# A helical minibinder on the ComGF family competence protein of Sharpea porci

The starting design is a 65-residue minibinder that lays its first and third helices against the target, a ComGF family competence protein from Sharpea porci. All structures and binding changes described here are computed, not measured.

Target sequence: MKIPKVQLDSDVSVGVKQLSDYLMTGVVESHNVELVYKDRENQEFRVFLNDHRLVKTPGYETLIMNIDEISFFEENDFLFIRIKRGHREFEYLIGDLYEKNSREIEEEHEEEIP

Starting design: MTRMEILIPFIQGMAPEDQIEAGRAGEDLAREAREKGWSEKEFFIHWARAAIAIKRRRIEEERRQ

Computed backbone of the complex, before any changes:
Amino acid sequence: MKIPKVQLDSDVSVGVKQLSDYLMTGVVESHNVELVYKDRENQEFRVFLNDHRLVKTPGYETLIMNIDEISFFEENDFLFIRIKRGHREFEYLIGDLYEKNSREIEEEHEEEIP
Amino acid sequence: MTRMEILIPFIQGMAPEDQIEAGRAGEDLAREAREKGWSEKEFFIHWARAAIAIKRRRIEEERRQ
């Protein structure tokens, strides 16, 4: 199957891909104002908009520049980011929460036993 | 943007061999969707889940090697 590539703002798609890569091996904890996730070493990271930049901390990494607004939202156990730059709006799939929920249930039951 | 317009860029950001695998999964799922009468939303859910699983598997394998 051929999927045509429409790249109006390629820096946005590159930054979103980088974020998605981090989330593939992480556990999303919340996604209200900012995205909070933990990696496999249980290190907590936060992703949010600061001074027109989408940034990840700790690590002080700028994922995308020149962004006016962002929001994270969940639908059907998938996680999305909505990005606004000028008059353009983009929506990207960045991960899912289905695998996270399954793993948390198994781990929580094992840890409940003293 | 439509659900498909969101999923396609996700797949296009994957490694080339994974894009092929995700595309084949989409073709198989489209066939199943027609047979079972899935809505477009149901088709999206299954295809996106498959694409994410493919991407996650590669990243996990690379870290174990």

Helix 1 lies on the target's strands, with Ile6 and Phe10 against target Leu93 and Arg3 paired with target Glu75. Helix 3 takes a longer path. Its Phe44, Ile45 and Ala48 gather around target Phe78, Ile52 sits between that ring and target Met24, and Lys55, Arg56, Ile59 and Arg63 follow the target helix from Ser20 to Thr25. Each candidate is built on the best design so far, the working design.

## The Phe78 and Leu93 surface

The first candidate changes Met1 to Gln, Arg49 to Lys and Arg63 to Gln. Following these replacements, predicted binding is enhanced. Lys49 settles against target Phe78 and Tyr98, which the arginine only grazed, and Gln63 adds a hydrogen bond to the existing contact with target Thr25. Gln1 has no lasting partner. Either gain could matter, and all three replacements pass into the working design.

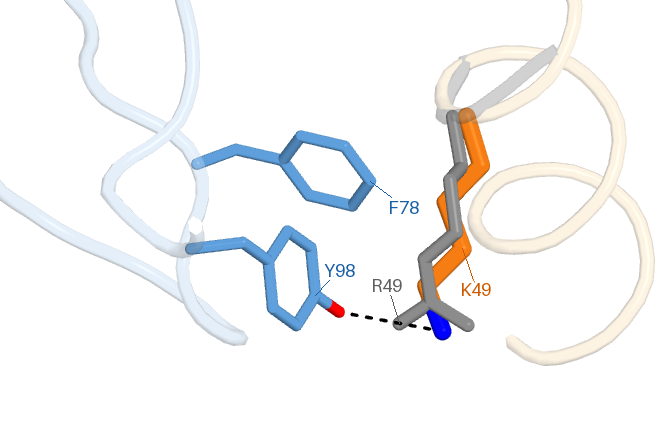
Arg49 to Lys beside target Phe78 and Tyr98, with the old side chain gray, the new one orange and target residues blue. Here and below, any dashes link polar atoms that lie close in one sampled model; the text goes by what most predictions agree on, which may be fewer bonds.

Introduce Phe10 to Trp, Phe44 to Ile and Gln63 to Glu, and what you get is a steep decline in predicted binding. The original residues rest on target Leu93, Phe78 with Phe80, and Thr25, respectively. The candidate cannot be placed reliably on the target, so there are no new contacts to read. Reshaping two hydrophobic contacts at once may spoil the fit.

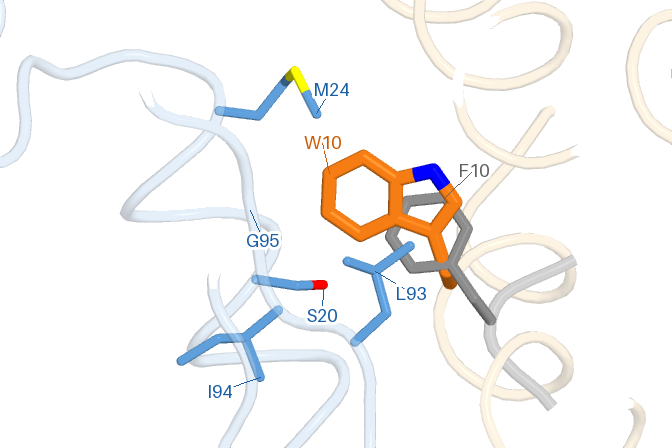
Phe10 to Trp, with target Met24, Leu93 and Ile94.

Changing Phe44 to Tyr, Ile45 to Ser and Gln63 to Leu weakens the modelled affinity. Tyr44 leaves target Phe78 and Phe80, while the small Ser45 keeps target Phe78 but loses Asn76. Leu63 still meets target Thr25, though its side chain cannot hydrogen-bond. Thinner packing around the target's rings is a plausible cause, but no single replacement can be blamed.

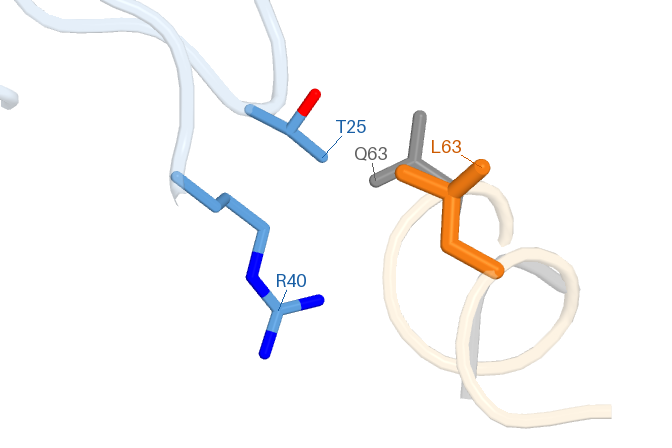
Gln63 to Leu, with target Thr25 and Arg40.

Computed binding strength for the candidate with Phe10 to His and Glu60 to Pro seems far lower than for the working design. Phe10 had covered target Leu93 and Glu60 had formed a salt bridge with target Arg40; now no trustworthy arrangement emerges. Histidine is a more polar partner for leucine, and proline may distort helix 3, so either could be responsible.

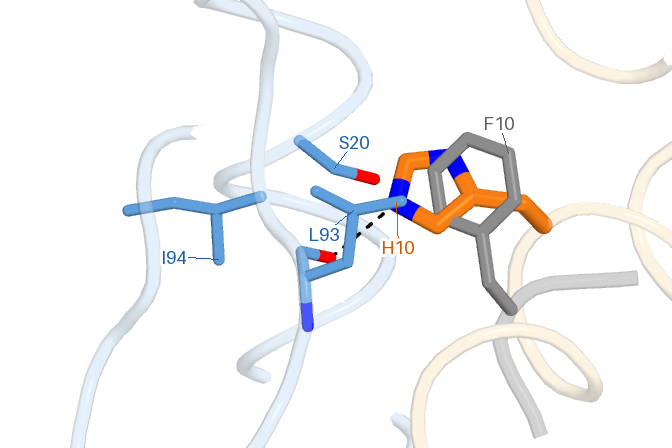
Phe10 to His, with target Ser20, Leu93 and Ile94.

Checked in silico, Arg3 to Val with Phe44 to Leu and Ile59 to Val looks like a large downgrade. Val3 gives up the salt bridge to target Glu75, and Leu44 fails to hold target Phe78 and Phe80. Val59 stays on target Met24 while trading Asp21 for Thr25. Binder Lys41 picks up target Glu75, apparently too little to offset three smaller side chains.

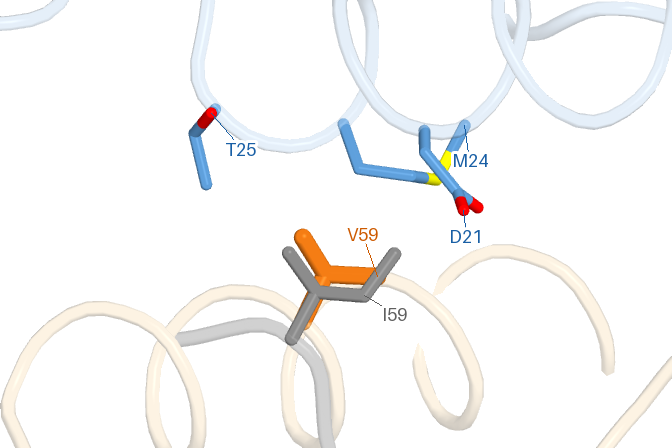
Ile59 to Val, with target Asp21, Met24 and Thr25.

## The acidic strand residues and the Met24 patch

After Ile6 to Lys, Lys41 to Ala and Phe44 to Tyr, the expected affinity is about the same. Ile6 had lain against target Phe80, Tyr92 and Leu93. Lys6 keeps Phe80, pairs its charge with target Glu75 and Glu91, and makes a backbone hydrogen bond to Leu93. Binder Pro9 and Phe10 also gain contacts, whereas Ala41 and Tyr44 have no steady partners. Gains along helix 1 may balance the loss at position 44. The working design stays as it is.

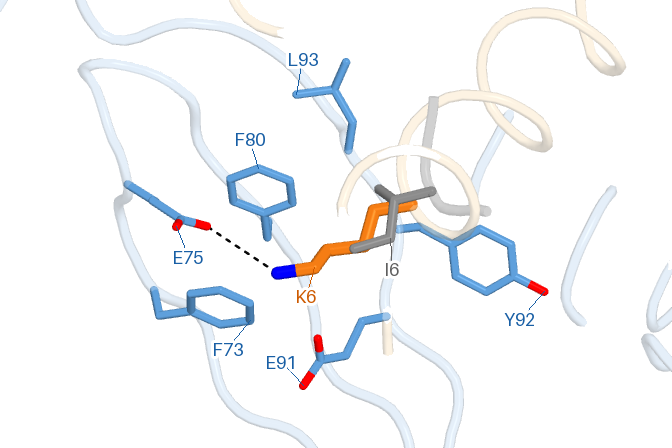
Ile6 to Lys, with target Glu75, Phe80, Glu91 and Leu93.

Following Leu7 to Phe, Ile52 to Val and Arg56 to Ser, predicted binding is sharply reduced. Phe7 makes fuller contact with target Leu93, but Val52 loses target Met24, Leu93 and Gly95. Ser56 reproduces neither the arginine's salt bridge to target Asp96 nor its hydrogen bond to the Met24 backbone. The binder shifts, and its Phe44 comes off target Phe78. Shortening two central side chains probably unseats helix 3.

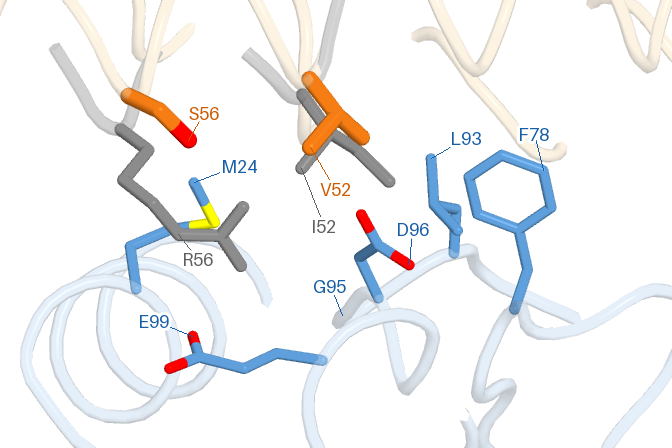
Ile52 to Val and Arg56 to Ser, with target Met24, Phe78 and Asp96.

Changing Glu35 to Ala and Lys55 to His leaves the modelled affinity roughly as it is. Position 35, on helix 2, does not engage the target in either form. His55 loses the lysine's hydrogen bond to target Ser20, but stays on Met24 and exchanges the salt bridge with Asp21 for a hydrogen bond. That appears to be an adequate substitute, though neither replacement is kept.

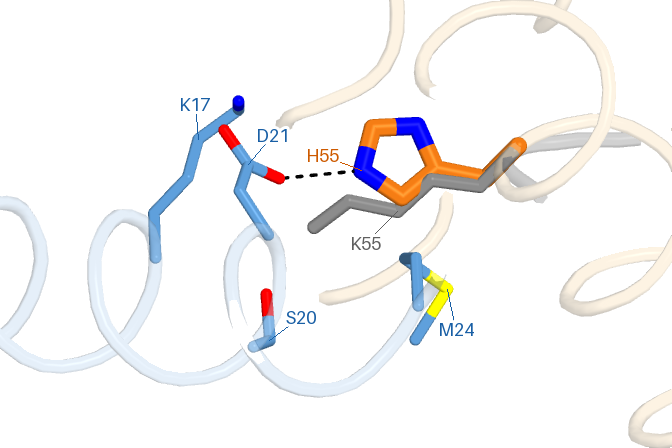
Lys55 to His, with target Ser20, Asp21 and Met24.

With Ile6 to Phe, Ile52 to Val and Gln63 to Glu, computed binding strength seems far below that of the working design. Phe6 lies on target Phe80 and Glu91 and bonds to Leu93 through the backbone, while Glu63 adds a salt bridge to target Arg40. Val52, however, only skims the surface that isoleucine filled. Valine here has now featured in two large declines, which suggests that one missing carbon matters, although it is not tested alone.

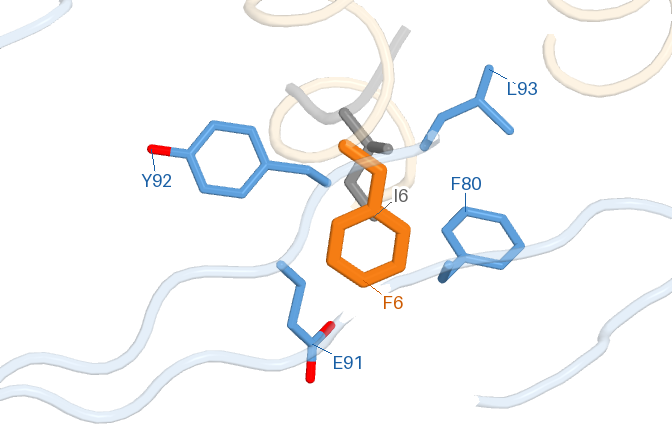
Ile6 to Phe, with target Phe80, Glu91, Tyr92 and Leu93.

In silico, Phe44 to Glu with Lys55 to His looks like a downgrade. His55 meets target Asp21 and Met24 just as it did when tolerated earlier, which points to Glu44. The contact with target Phe78 and Phe80 is gone, and a carboxylate is a poor match for those rings. Tyrosine lost the same contact in the Lys6 candidate, but there helix 1 may have compensated.

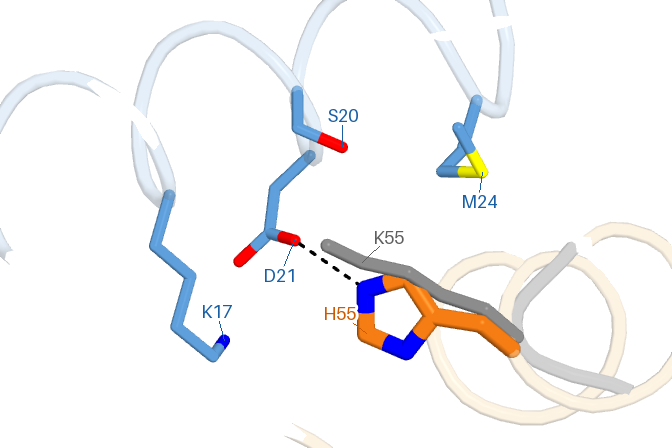
Lys55 to His, with target Lys17, Ser20, Asp21 and Met24.

## The edges at Thr25 and Glu91

After Gln63 to Ala and Arg64 to Lys, the expected affinity is essentially the same. Ala63 lets go of target Thr25, hydrogen bond included, and position 64 has no stable contact before or after. The end of helix 3 therefore seems to contribute little, and the working design is unchanged.

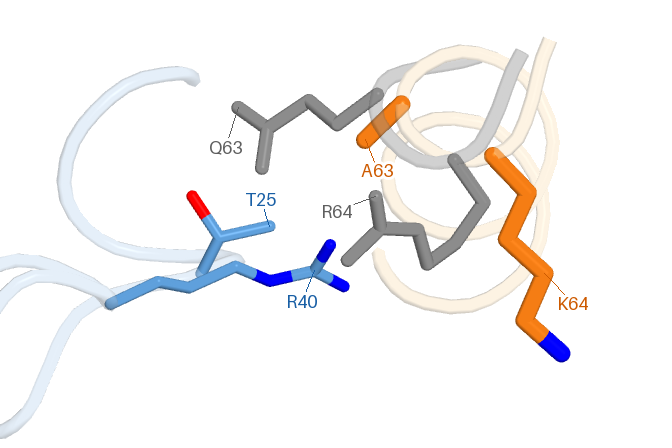
Gln63 to Ala and Arg64 to Lys, with target Thr25 and Arg40.

Following Ile6 to Arg and Lys49 to Tyr, predicted binding is practically unaltered. Arg6 reaches target Phe73, bridges to Glu75 and Glu91, and bonds to the Leu93 backbone. Tyr49 adds target Asp96 to the lysine's contacts. Meanwhile binder Arg3 loses its salt bridge to Glu75, so the new arginine may partly be taking over an existing job. Neither replacement is carried forward.

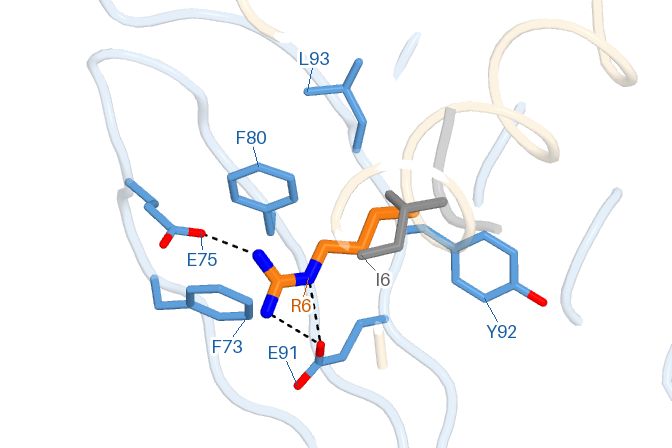
Ile6 to Arg, with target Phe73, Glu75, Phe80 and Glu91.

## The target helix around Asp21

Introduce Leu7 to Tyr and Lys55 to Glu, and you get a large decline in predicted binding. Glu55 finds a salt bridge with target Lys17, but puts a negative charge beside target Asp21, the lysine's former partner. The binder shifts, with Tyr7 now on target Phe78 and Phe80 and binder Phe44 off Phe78. Both charge repulsion and competition for that ring could contribute.

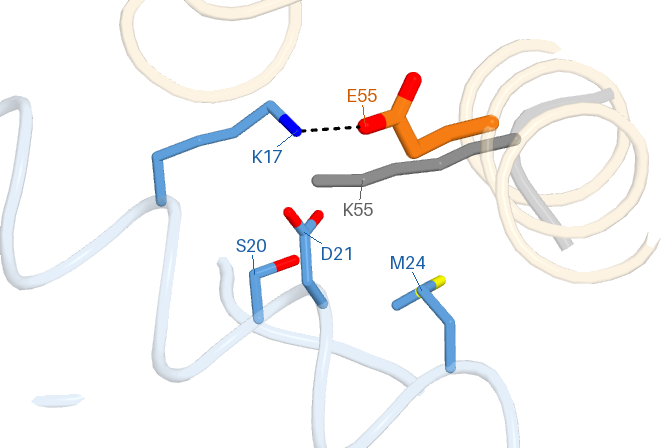
Lys55 to Glu, with target Lys17, Asp21 and Met24.

Changing Lys55 to Arg and Ile59 to Met weakens the modelled affinity. Arg55 retains the salt bridge to target Asp21, but hydrogen-bonds to the backbone of target Lys17 in place of Ser20, bringing two positive charges close. Met59 touches target Asp21 and Met24 as isoleucine did. The cost may lie in that repulsion or in methionine's greater flexibility.

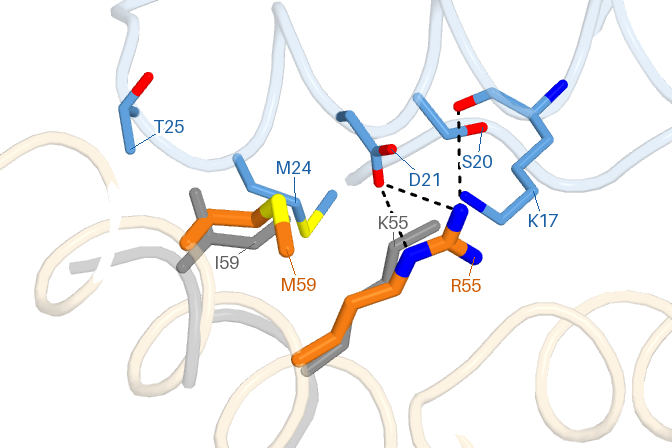
Lys55 to Arg and Ile59 to Met, with target Lys17, Asp21 and Met24.

For Ile45 to Gln, Ile52 to Arg and Lys55 to Gly, computed binding strength seems much lower than for the working design. Gln45 keeps the same neighbours. Arg52 gains a salt bridge to target Asp96, but loses Leu93 and brings charge into a largely hydrophobic site. Gly55 has no side chain to offer target Ser20 or Asp21 and may loosen the helix. Binder Lys49 also slips off target Phe78.

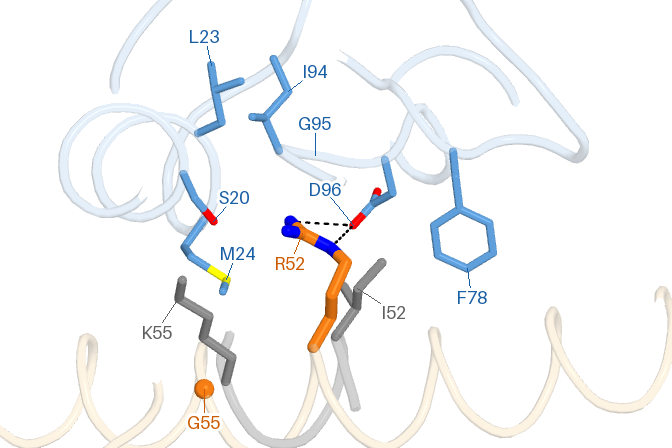
Ile52 to Arg and Lys55 to Gly, with target Ser20, Met24, Phe78 and Asp96.

## The Tyr92 strand and the Arg40 loop

Checked in silico, Ile6 to Leu with Pro9 to Thr looks like an upgrade. Leu6 keeps target Phe80 and exchanges Tyr92 and Leu93 for Glu91. Thr9 takes up target Tyr92, where proline had no steady contact, and binder Ile59 gains target Thr25. Removing proline also restores a backbone NH, which may let helix 1 settle better. The two effects cannot be separated, and both replacements enter the working design.

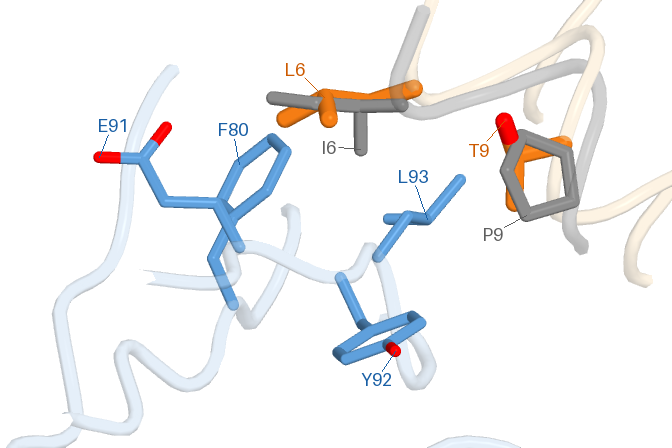
Ile6 to Leu and Pro9 to Thr, with target Phe80, Glu91 and Tyr92.

After Lys55 to Ile and Glu60 to Tyr, the expected affinity is lower than for this updated working design. Ile55 keeps target Met24 but cannot bond to Ser20 or Asp21, and Tyr60 merely brushes target Arg40, with which glutamate had paired. Binder Arg56 and Gln63 lose hydrogen bonds too. Hydrophobic bulk seems a poor exchange for these polar links.

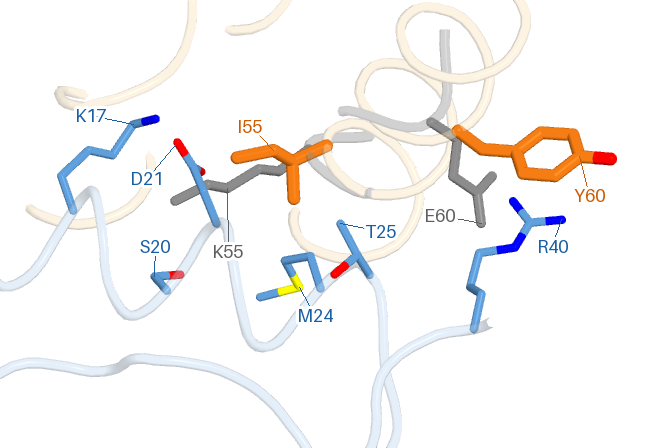
Lys55 to Ile and Glu60 to Tyr, with target Ser20, Asp21, Met24 and Arg40.

Following Leu7 to Phe and Phe10 to Thr, predicted binding is greatly reduced. Leu7 had only skirted target Leu93, while Phe10 rested on it. No dependable placement is found, so new contacts cannot explain the result. Threonine may be too small and polar to stand in for the ring, though Phe7 also appeared in an earlier large decline.

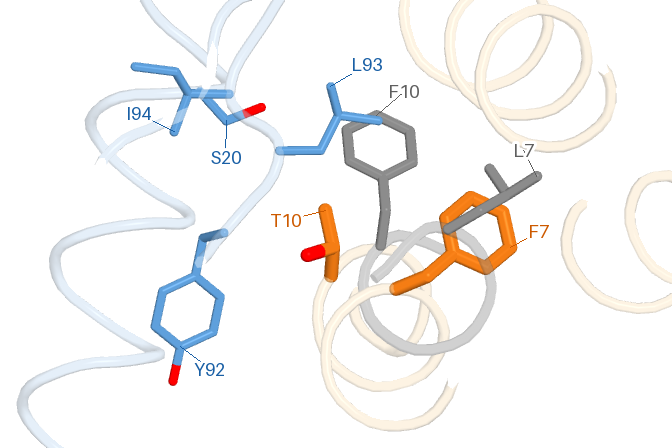
Phe10 to Thr and Leu7 to Phe, with target Tyr92, Leu93 and Ile94.

## The interface as a whole

The best design overall carries Met1 to Gln, Ile6 to Leu, Pro9 to Thr, Arg49 to Lys and Arg63 to Gln. It is predicted to bind far better than the starting design, with a confidently modelled interface.

Final design: QTRMELLITFIQGMAPEDQIEAGRAGEDLAREAREKGWSEKEFFIHWAKAAIAIKRRRIEEEQRQ

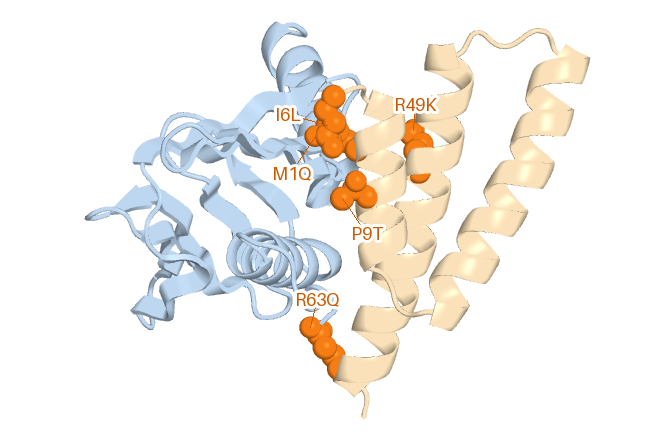
The final complex, with the target pale blue, the binder pale orange and side chains that differ from the start as orange spheres.

The predictions favor a closely fitted hydrophobic centre over target Met24, Phe78 and Leu93, supplied by binder Ile52, Phe10, Phe44 and Ile45. Because replacements came in groups, the preferences at individual positions are inferences. Every candidate altering Phe10 or Ile52 fares far worse, and losing Phe44 is tolerated only alongside new helix 1 contacts.

Around that centre, they favor matched polar partners: binder Arg3 for target Glu75 and Glu91, binder Arg56 for target Asp96, and binder Glu60 for target Arg40. Binder position 55 suits lysine or histidine, which bond to target Asp21 while lying on Met24. On helix 1, Leu6 with Thr9 is the preferred combination, covering target Phe80, Glu91 and Tyr92, although a positive side chain at position 6 is tolerated. Binder positions 35, 63 and 64 appear permissive.

The predictions argue against shrinking or charging the central hydrophobic residues, putting like charges beside target Asp21 or Lys17, and placing proline or glycine in helix 3. They also give no support to adding a salt bridge at the expense of central packing.